The site on UPF0235 protein CTR53_02560 from Ferrovibrio poses a packing problem: an alanine-rich helix offers small nonpolar side chains to grip, while charged residues around it need water or polar partners. The binder is an antibody Fv. All structures and binding outcomes here come from computation, and none is measured.

Target: MTADGPLPWRAVADGLRLAVRLTPKAGRDGIEGLKPTADGGVELSVKVTAVPENGKANDALLRLLAKRLKLPVSSLQLVAGTTDRHKQILIGGDPSALETALRAAFLFSKE

Starting Fv: VH: QITLKESGPTLVKPTQTLTLTCTFSGFSLSAGMWLASWIRQPPGKALEWLALIIWNDRTLNNPSLKSRLTVTKDTSKNQVVLTMTNMDPVDTATYYCARYDIKSRKEYWGQGTLVTVSS VL: DIQMTQSPSSLSTSVGDRVTITCRASQGIRKYLAWYQQKPGKAPKLLIYEASKLQSGVASRFSGSGSGTDFTFTISSLQPEDVATYFCQQLGYRDFTFGQGTKLEIK

Predicted starting complex, target first:
């Protein structure tokens, strides 16, 4: 992963917005890596076993990410895509420091 | 009031392992989103980032030194620890620890500790 | 790893003058660049993050610009307390490289 490569997050005034492609009713919960989008960007591909009903898949997504990051679920906010598999999740704080932390948590741990 | 203090040996012989401890006062390492970094500066030279640890124990090491560096935290002692193996005279530097709070955007540095590597 | 080439290495100018320091990254780092001030015997102080954003409590005469590989740090009107060494640091790659520094003095 280079600094010039597309990333599944972007800086906003109050944190990072993480782009997620959620697959509900999967055989297992998991963060599956990056998937390209039609516009040349990427999304974080996430699978949850929860059904896509009554917000269950959205709640499972937030809990899975919070577990990976070791944060309270309340520090993650679904800000777009409530009924869409393409989700936007806000993580509040300094965008550049959050990016460093997310790189450590998601990208560089496999190196 | 938040303060950071580096501690450890000031003189190390070549080939020895250096262990430096950064002790945090005024907050707990068990809470919040933060980064803790180790940075060194040889006398009269540029700063060099060594490694960091984040609140969930994930670490990043400078790739040029990766096999020599280990960073851990001890939440019960409110400490972050750097271990650097196979020390050499070129590793003589002032070693700093620093903390960055992601939500408040506040940055804190220790005063630094000079480590001399010499026979 | 990413090399950060900072220039000039030293600069001597007058109070009230505009000061410009540049950093060039050997590869693109988007806007993930910070500027630090370091006074003798002291730890560095963060002035600018994300290439252009001013850290809280830092005077408005300090500014930064750039993206990709070329970055500029500016002091709009040099003050006596600005005598220091200034460093850039890239945060786009995992080695988080610093520039070699620019020593700023007053004539």
């Amino acid at each position: 992963m280079t600094a010039d490569g597309p990333l599944p997050w972007r800086a906003v005034a109050d944190g990072l917005r993480l782009a997620v492609r959620l697959t509900p009713k999967a055989g297992r919960d998991g963060i599956e890596g990056l998937k390209p989008t039609a516009d040349g960007g990427v999304e974080l591909s996430v699978k949850v076993t929860a059904v896509p009903e009554n917000g269950k898949a959205n709640d499972a997504l937030l809990r899975l990410l919070a577990k990976r990051l070791k944060l309270p679920v309340s520090s993650l906010q679904l800000v777009a895509g409530t009924t869409d598999r393409h989700k936007q999740i806000l993580i509040g704080g300094d965008p550049s420091a959050l990016e460093t932390a997310l790189r450590a948590a998601f990208l560089f741990s496999k190196e | 009031q938040i303060t950071l203090k580096e501690s450890g040996p000031t003189l190390v012989k070549p080939t020895q392992t250096l262990t430096l401890t950064c002790t945090f006062s005024g907050f707990s390492l068990s809470a919040g989103m933060w980064l803790a970094s180790w940075i060194r500066q040889p006398p009269g030279k540029a700063l060099e980032w060594l490694a960091l640890i984040i609140w969930n124990d994930r670490t990043l090491n400078n790739p040029s030194l990766k096999s020599r560096l280990t960073v851990t935290k001890d939440t019960s002692k409110n400490q972050v620890v750097l271990t650097m193996t196979n020390m050499d005279p070129v590793d003589t530097a002032t070693y700093y620890c620093a903390r960055y709070d992601i939500k408040s955007r506040k940055e804190y540095w220790g005063q630094g500790t000079l480590v001399t590597v010499s026979s | 790893d990413i090399q950060m080439t900072q220039s000039p290495s030293s600069l001597s100018t007058s109070v009230g003058d505009r000061v410009t320091i540049t950093c060039r990254a050997s590869q693109g780092i988007r806007k993930y660049l910070a500027w630090y001030q370091q006074k003798p015997g002291k730890a560095p102080k963060l002035l600018i993050y994300e290439a252009s954003k001013l850290q809280s409590g830092v005077a408005s005469r300090f500014s930064g610009s750039g993206s990709g590989t070329d970055f500029t740090f500016t002091i709009s009107s040099l003050q006596p307390e600005d005598v220091a060494t200034y460093f850039c640091q890239q945060l786009g790659y995992r080695d988080f490289t610093f520039g070699q520094g620019t020593k700023l003095e007053i004539k």

HC and LC mark heavy- and light-chain residues, numbered sequentially along each chain; unprefixed residues belong to the target. Each mutant is built on and compared with the template, the best design so far.

## Mutant 1

The HC I54K + LC R30W mutant's predicted engagement with the target fades sharply. HC I54 originally rests against A101, while LC R30 only grazes L7. The mutant cannot be placed reliably, so its contacts are unknown. Burying lysine's charge against alanine is one plausible cost.

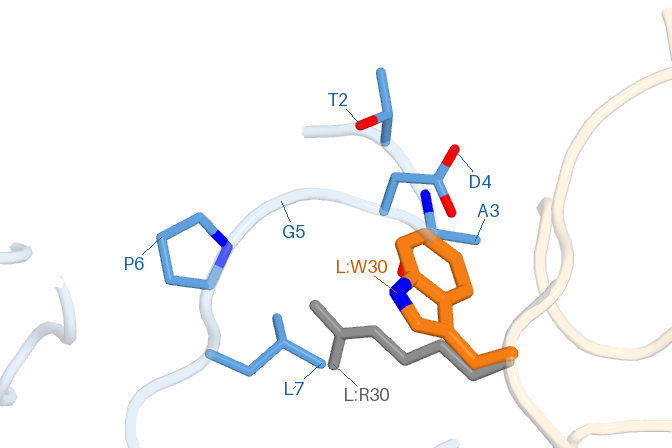
LC R30W overlaid on the template's pose near target D4 and L7, with the old side chain gray, the new one orange and target residues blue. Here and below, any dashes link polar atoms that lie close in one sampled model; a bond that most other predictions lack is treated as absent in the text.

## Mutant 2

HC R58Y + LC G92S + LC R94H, when placed in the template, leaves modelled binding about where it was. The tyrosine keeps arginine's packing on A104 and A105 and adds S109. The LC positions lose faint contacts with R103 and E111, and LC Y32 stops packing on E99. Gains and losses may cancel, and the template stays.

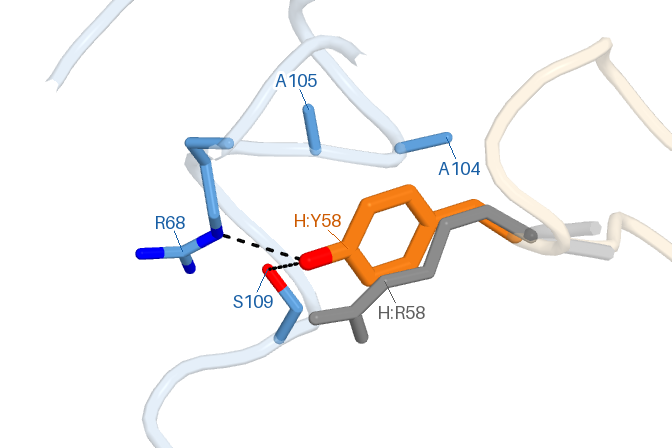
HC R58Y beside target A104, A105 and S109.

## Mutant 3

Introducing HC L60F is predicted to raise binding. Leucine touches A104, whereas phenylalanine reaches F108 and S109, and the Fv shifts. HC M33, HC W55 and HC I102 gain helix contacts, while HC L35 and HC I54 lose their hold on A97 and A101. The benefit may lie in this repositioning as much as in the ring. The mutation carries forward.

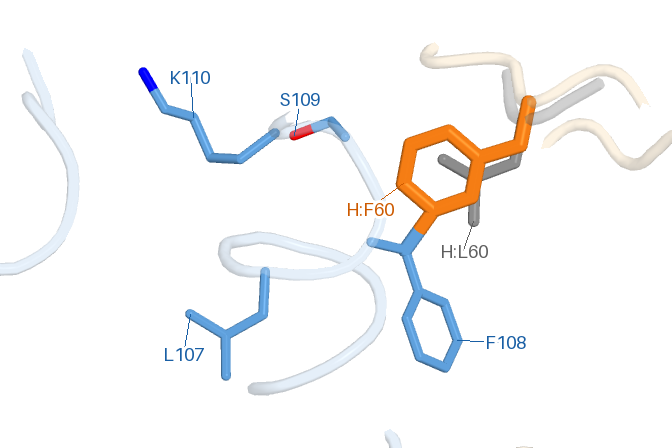
HC L60F near target F108 and S109, with the old binder overlaid on the new pose.

## Mutant 4

HC L35Y + HC R105H: computed binding improves over the template. HC position 35 moves from A104 to F108. The histidine trades arginine's salt bridge with D94 for packing on S96 and A97, suggesting that this charge pair is dispensable. Both mutations are kept, their separate effects unknown.

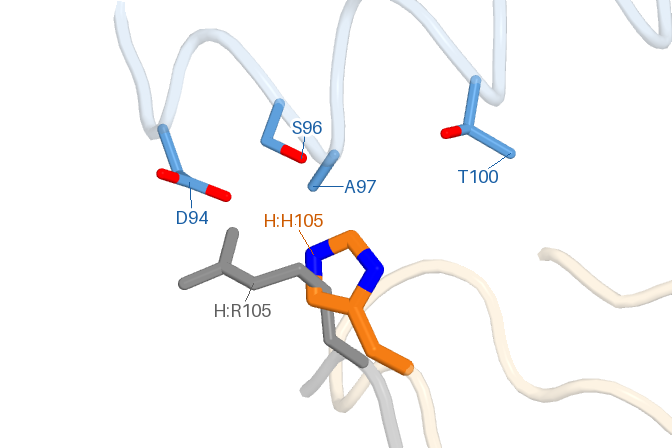
HC R105H beside target D94, S96 and A97.

## Mutant 5

Per the model, HC F60L + HC K103M + LC L91I probably enhances recognition of the target. The restored leucine still reaches F108, so that contact no longer needs a ring. Methionine packs against A97, which lysine only skims, plausibly a better match for a methyl group. LC position 91 retains its backbone hydrogen bond to R103. All three enter the template.

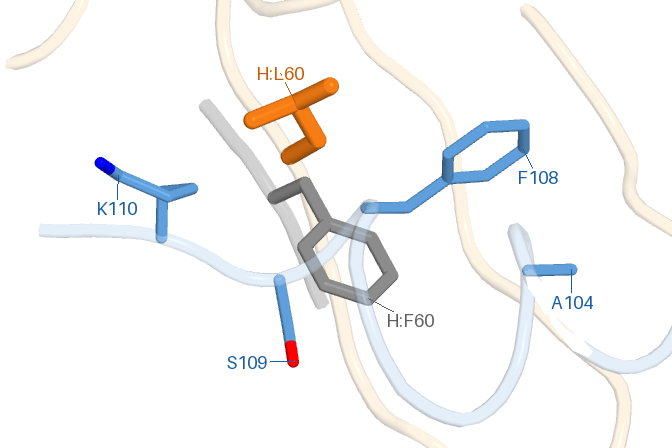
HC F60L near target F108 and S109.

## Mutant 6

For HC I102L + LC R94K, the predicted verdict is a greatly impaired binder. Leucine keeps T100 and A101 but loses A97, and HC H105 lets go of D94 and A97. The LC lysine loses only a marginal contact with E111. Moving the side-chain branch may unsettle CDR-H3 on the helix. Neither mutation is kept.

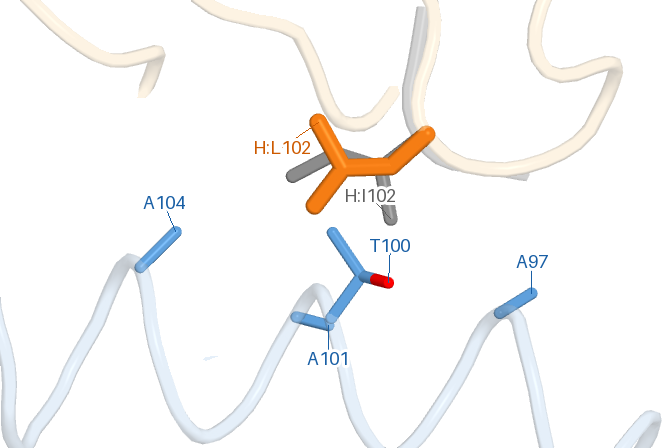
HC I102L against target A97, T100 and A101.

## Mutant 7

With HC Y35L + HC N56F + HC R58K + LC F96I, modelled engagement likely intensifies. HC F56 lies against R68 and A105, where asparagine has no stable partner. HC K58 exchanges arginine's S109 contacts for hydrogen bonds to the backbone of A105 and F108; an ammonium group suits the exposed carbonyls at a helix end. HC L35 still touches F108, while LC I96 does not. All four carry forward, with the credit unresolved.

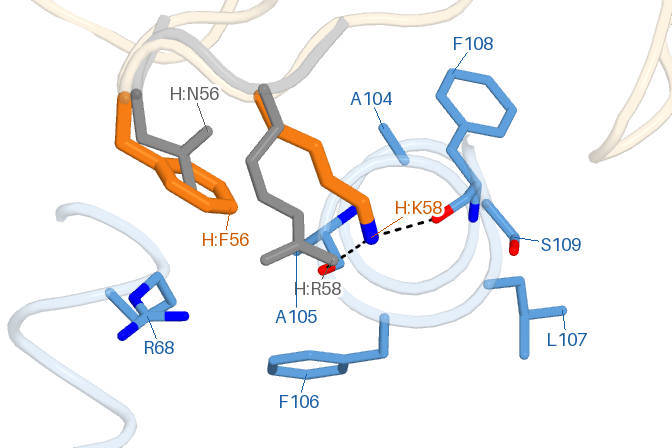
HC R58K + HC N56F around target R68, A105 and F108.

## Mutant 8

Placed in the template, HC I54F + LC R30L + LC Y49R shifts predicted binding very unfavorably. HC F54 keeps A104 but loses F108, and the pose moves. LC L30 gives up arginine's hydrogen bonds to the D4 and G5 backbone, and LC R49 loses a weak S96 contact. Crowding and lost donors could both contribute. The template stands.

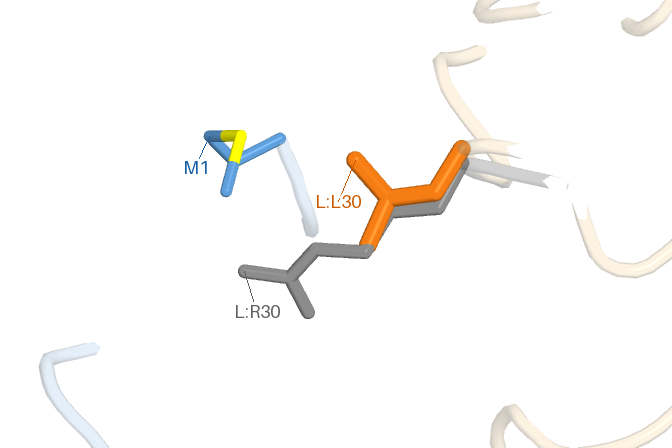
LC R30L with target M1, the old binder overlaid on the new pose.

## Mutant 9

Introducing HC G32A + HC L52F + HC T59V + LC Y32F is expected to lower binding greatly. Removing the hydroxyls of HC T59 and LC Y32 removes hydrogen bonds to K110 and E99, respectively. HC F52 still meets F108 but may displace HC L35, which loses it. HC A32, like glycine, hardly reaches K70. None is retained.

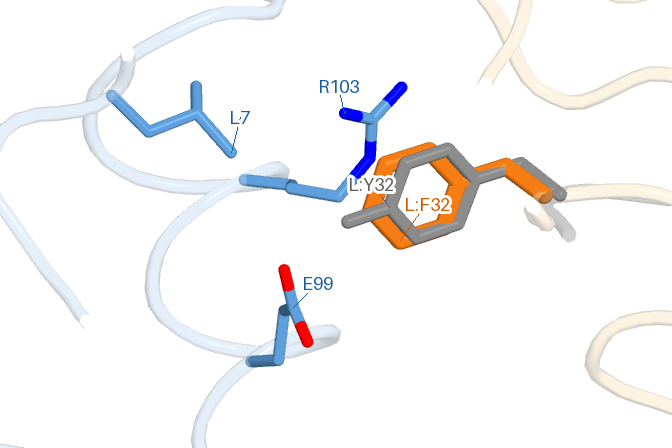
LC Y32F beside target E99 and R103.

## Mutant 10

HC K58N + HC M103E + LC Y32L: computed binding deteriorates, so the template remains. Asparagine preserves lysine's backbone hydrogen bonds and adds one to A104. The cost may therefore lie in glutamate's poor contact with nonpolar A97, or in LC L32 losing E99.

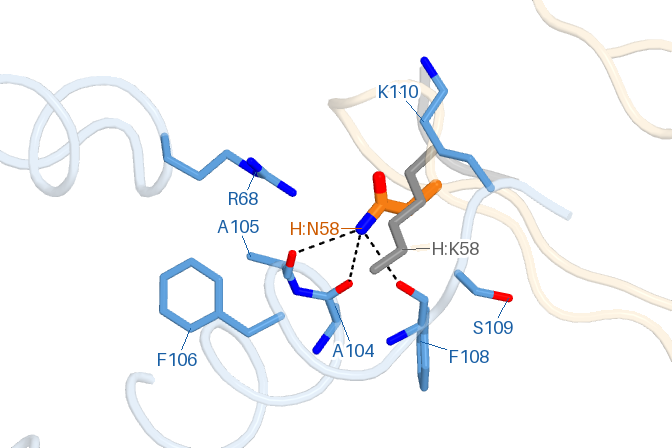
HC K58N near target A104, A105 and F108.

## Mutant 11

Per the model, HC S30I + HC W55Y + HC L60I probably impairs recognition severely. Tryptophan spans from L69 and K70 to A101, A104 and A105, but the smaller tyrosine holds only the L69 and K70 side. HC I30 loses a backbone hydrogen bond to K70, and HC I60 loses S109. Uncovering the alanines is a likely cost, and the set is dropped.

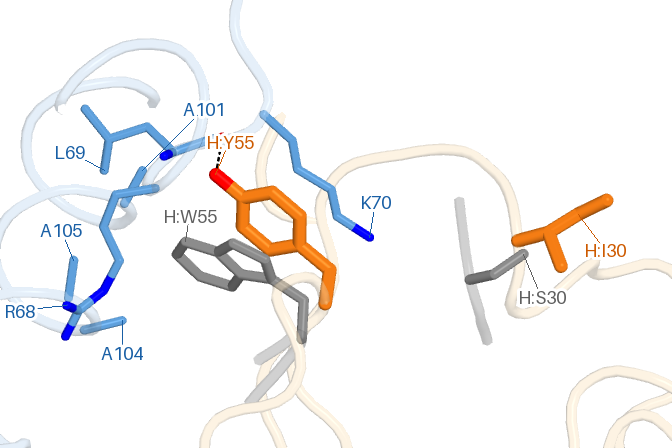
HC W55Y + HC S30I near target L69, K70, A101 and A105.

## Mutant 12

For HC G32L + LC Y49L, the modelled verdict is a much weaker binder, which is not kept. HC L32 packs on K70 where glycine scarcely reaches, but the HC S30 hydrogen bond to K70 disappears, as does that of HC K58 to A105. LC L49 loses a glancing S96 contact. Added bulk may push CDR-H1 out of position.

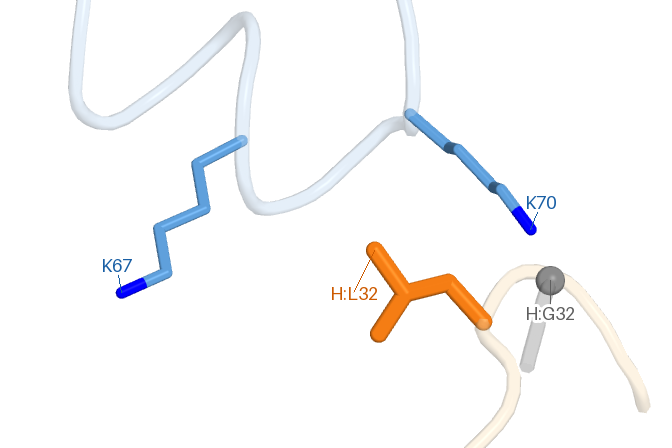
HC G32L near target K67 and K70, with the old binder overlaid on the new pose.

## Mutant 13

The HC Y100F + HC I102L + LC G28N mutant's predicted engagement fades sharply. LC N28 gains a hydrogen bond to D4, and HC position 100 stays peripheral. HC L102 again loses A97 while HC H105 loses its bond to D94, which adds suspicion on the leucine without isolating it. The template is unchanged.

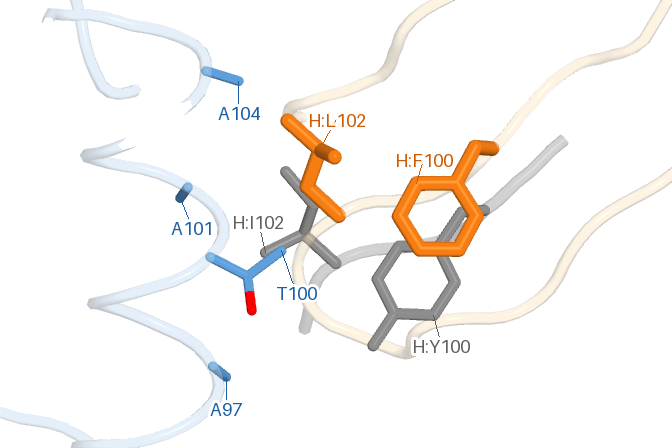
HC I102L + HC Y100F beside target A97, T100 and A101.

## Mutant 14

HC F56N + HC I102L, placed in the template, shifts computed binding very unfavorably. Asparagine merely brushes R68 and A105, which the ring covers, and leucine once more misses A97. HC W55 also loses its hydrogen bond to the R68 backbone. Packing appears to loosen in both loops, and the pair is discarded.

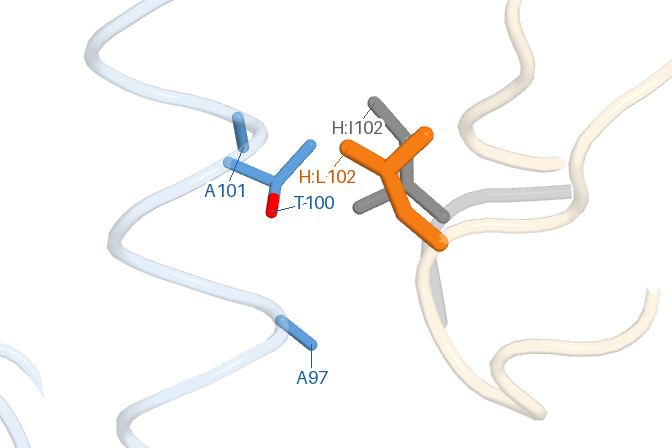
HC I102L facing target A97, T100 and A101.

## Mutant 15

Introducing HC T59E + HC L60M + HC I102F + LC R30H is predicted to leave binding roughly intact. HC E59 turns a hydrogen bond with K110 into a salt bridge, HC M60 keeps F108 but not S109, and LC H30 leaves the target's N-terminal segment. HC F102 trades A97 for A104, and HC H105 loses its D94 bond. Those last losses alone therefore do not explain the leucine mutants, though new contacts may compensate here. The template stays.

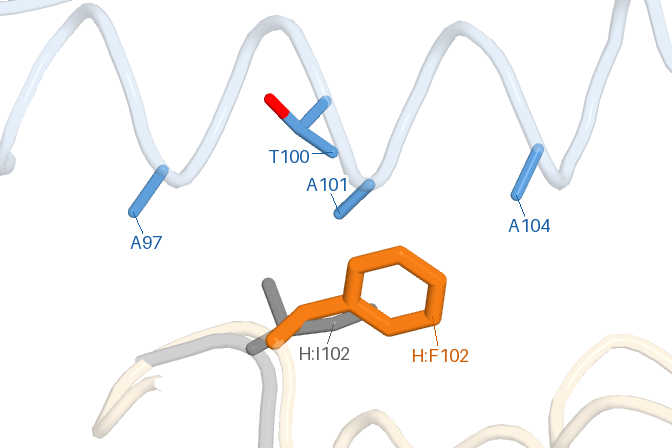
HC I102F along target A97, T100, A101 and A104.

## Mutant 16

HC K58E: modelled binding deteriorates versus the template. Glutamate cannot donate lysine's hydrogen bonds to the A105 and F108 backbone and only touches S109. LC Y93 also loses contacts with M1, T2 and F108. This lone mutation suggests that the helix end prefers a donor to a negative charge. Lysine is retained.

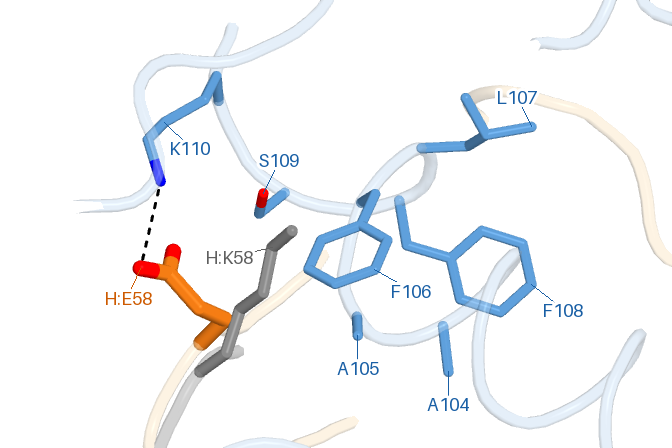
HC K58E near target A105, F108 and S109.

## Mutant 17

Per the model, HC M33F + HC I54W + HC F56M + HC T59Q probably impairs recognition severely. HC F33 leaves A101 for K70 and L71, and HC Q59 loses K110. HC W54 adds a hydrogen bond to the A104 backbone, and HC M56 keeps R68 and A105. Nearby HC S30, HC L35 and HC W55 all lose contacts, consistent with crowding by the larger rings. None is kept.

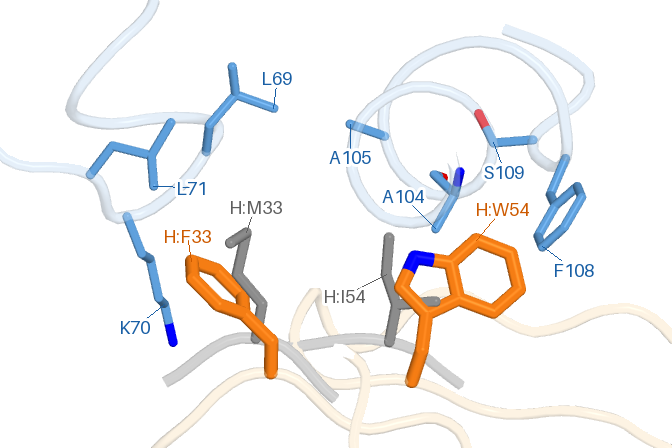
HC M33F + HC I54W among target L69, K70, A104 and F108.

## What the target wants

Mutant 7 is the best design, with far better predicted binding than the start. Its net mutations are HC N56F + HC R58K + HC K103M + HC R105H + LC L91I + LC F96I.

Final Fv: VH: QITLKESGPTLVKPTQTLTLTCTFSGFSLSAGMWLASWIRQPPGKALEWLALIIWFDKTLNNPSLKSRLTVTKDTSKNQVVLTMTNMDPVDTATYYCARYDIMSHKEYWGQGTLVTVSS VL: DIQMTQSPSSLSTSVGDRVTITCRASQGIRKYLAWYQQKPGKAPKLLIYEASKLQSGVASRFSGSGSGTDFTFTISSLQPEDVATYFCQQIGYRDITFGQGTKLEIK

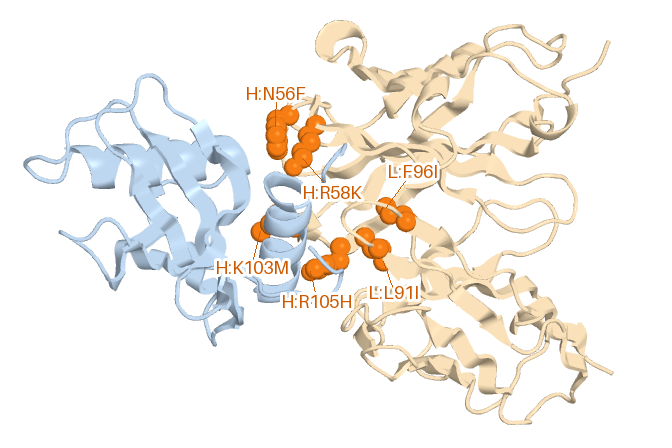
The final complex, with the target pale blue, the binder pale orange and side chains that differ from the start as orange spheres.

The predictions favor nonpolar cover over the helix alanines: broad rings at HC W55 and HC F56, supported by HC M33, HC I102 and HC M103. Around F108 they favor aliphatic side chains at HC L35, HC L52, HC I54 and HC L60, together with LC Y93.

At the rim they favor hydrogen-bond partners: a donor at HC position 58 for the helix-end carbonyls, HC H105 for D94, HC T59 for K110, LC Y32 for E99 and LC R30 for the N-terminal backbone.

They argue most directly against glutamate at HC position 58. On evidence from combined mutations only, they also disfavor HC I102L, charge or large rings at HC position 54, a smaller ring at HC position 55 and added bulk at HC G32.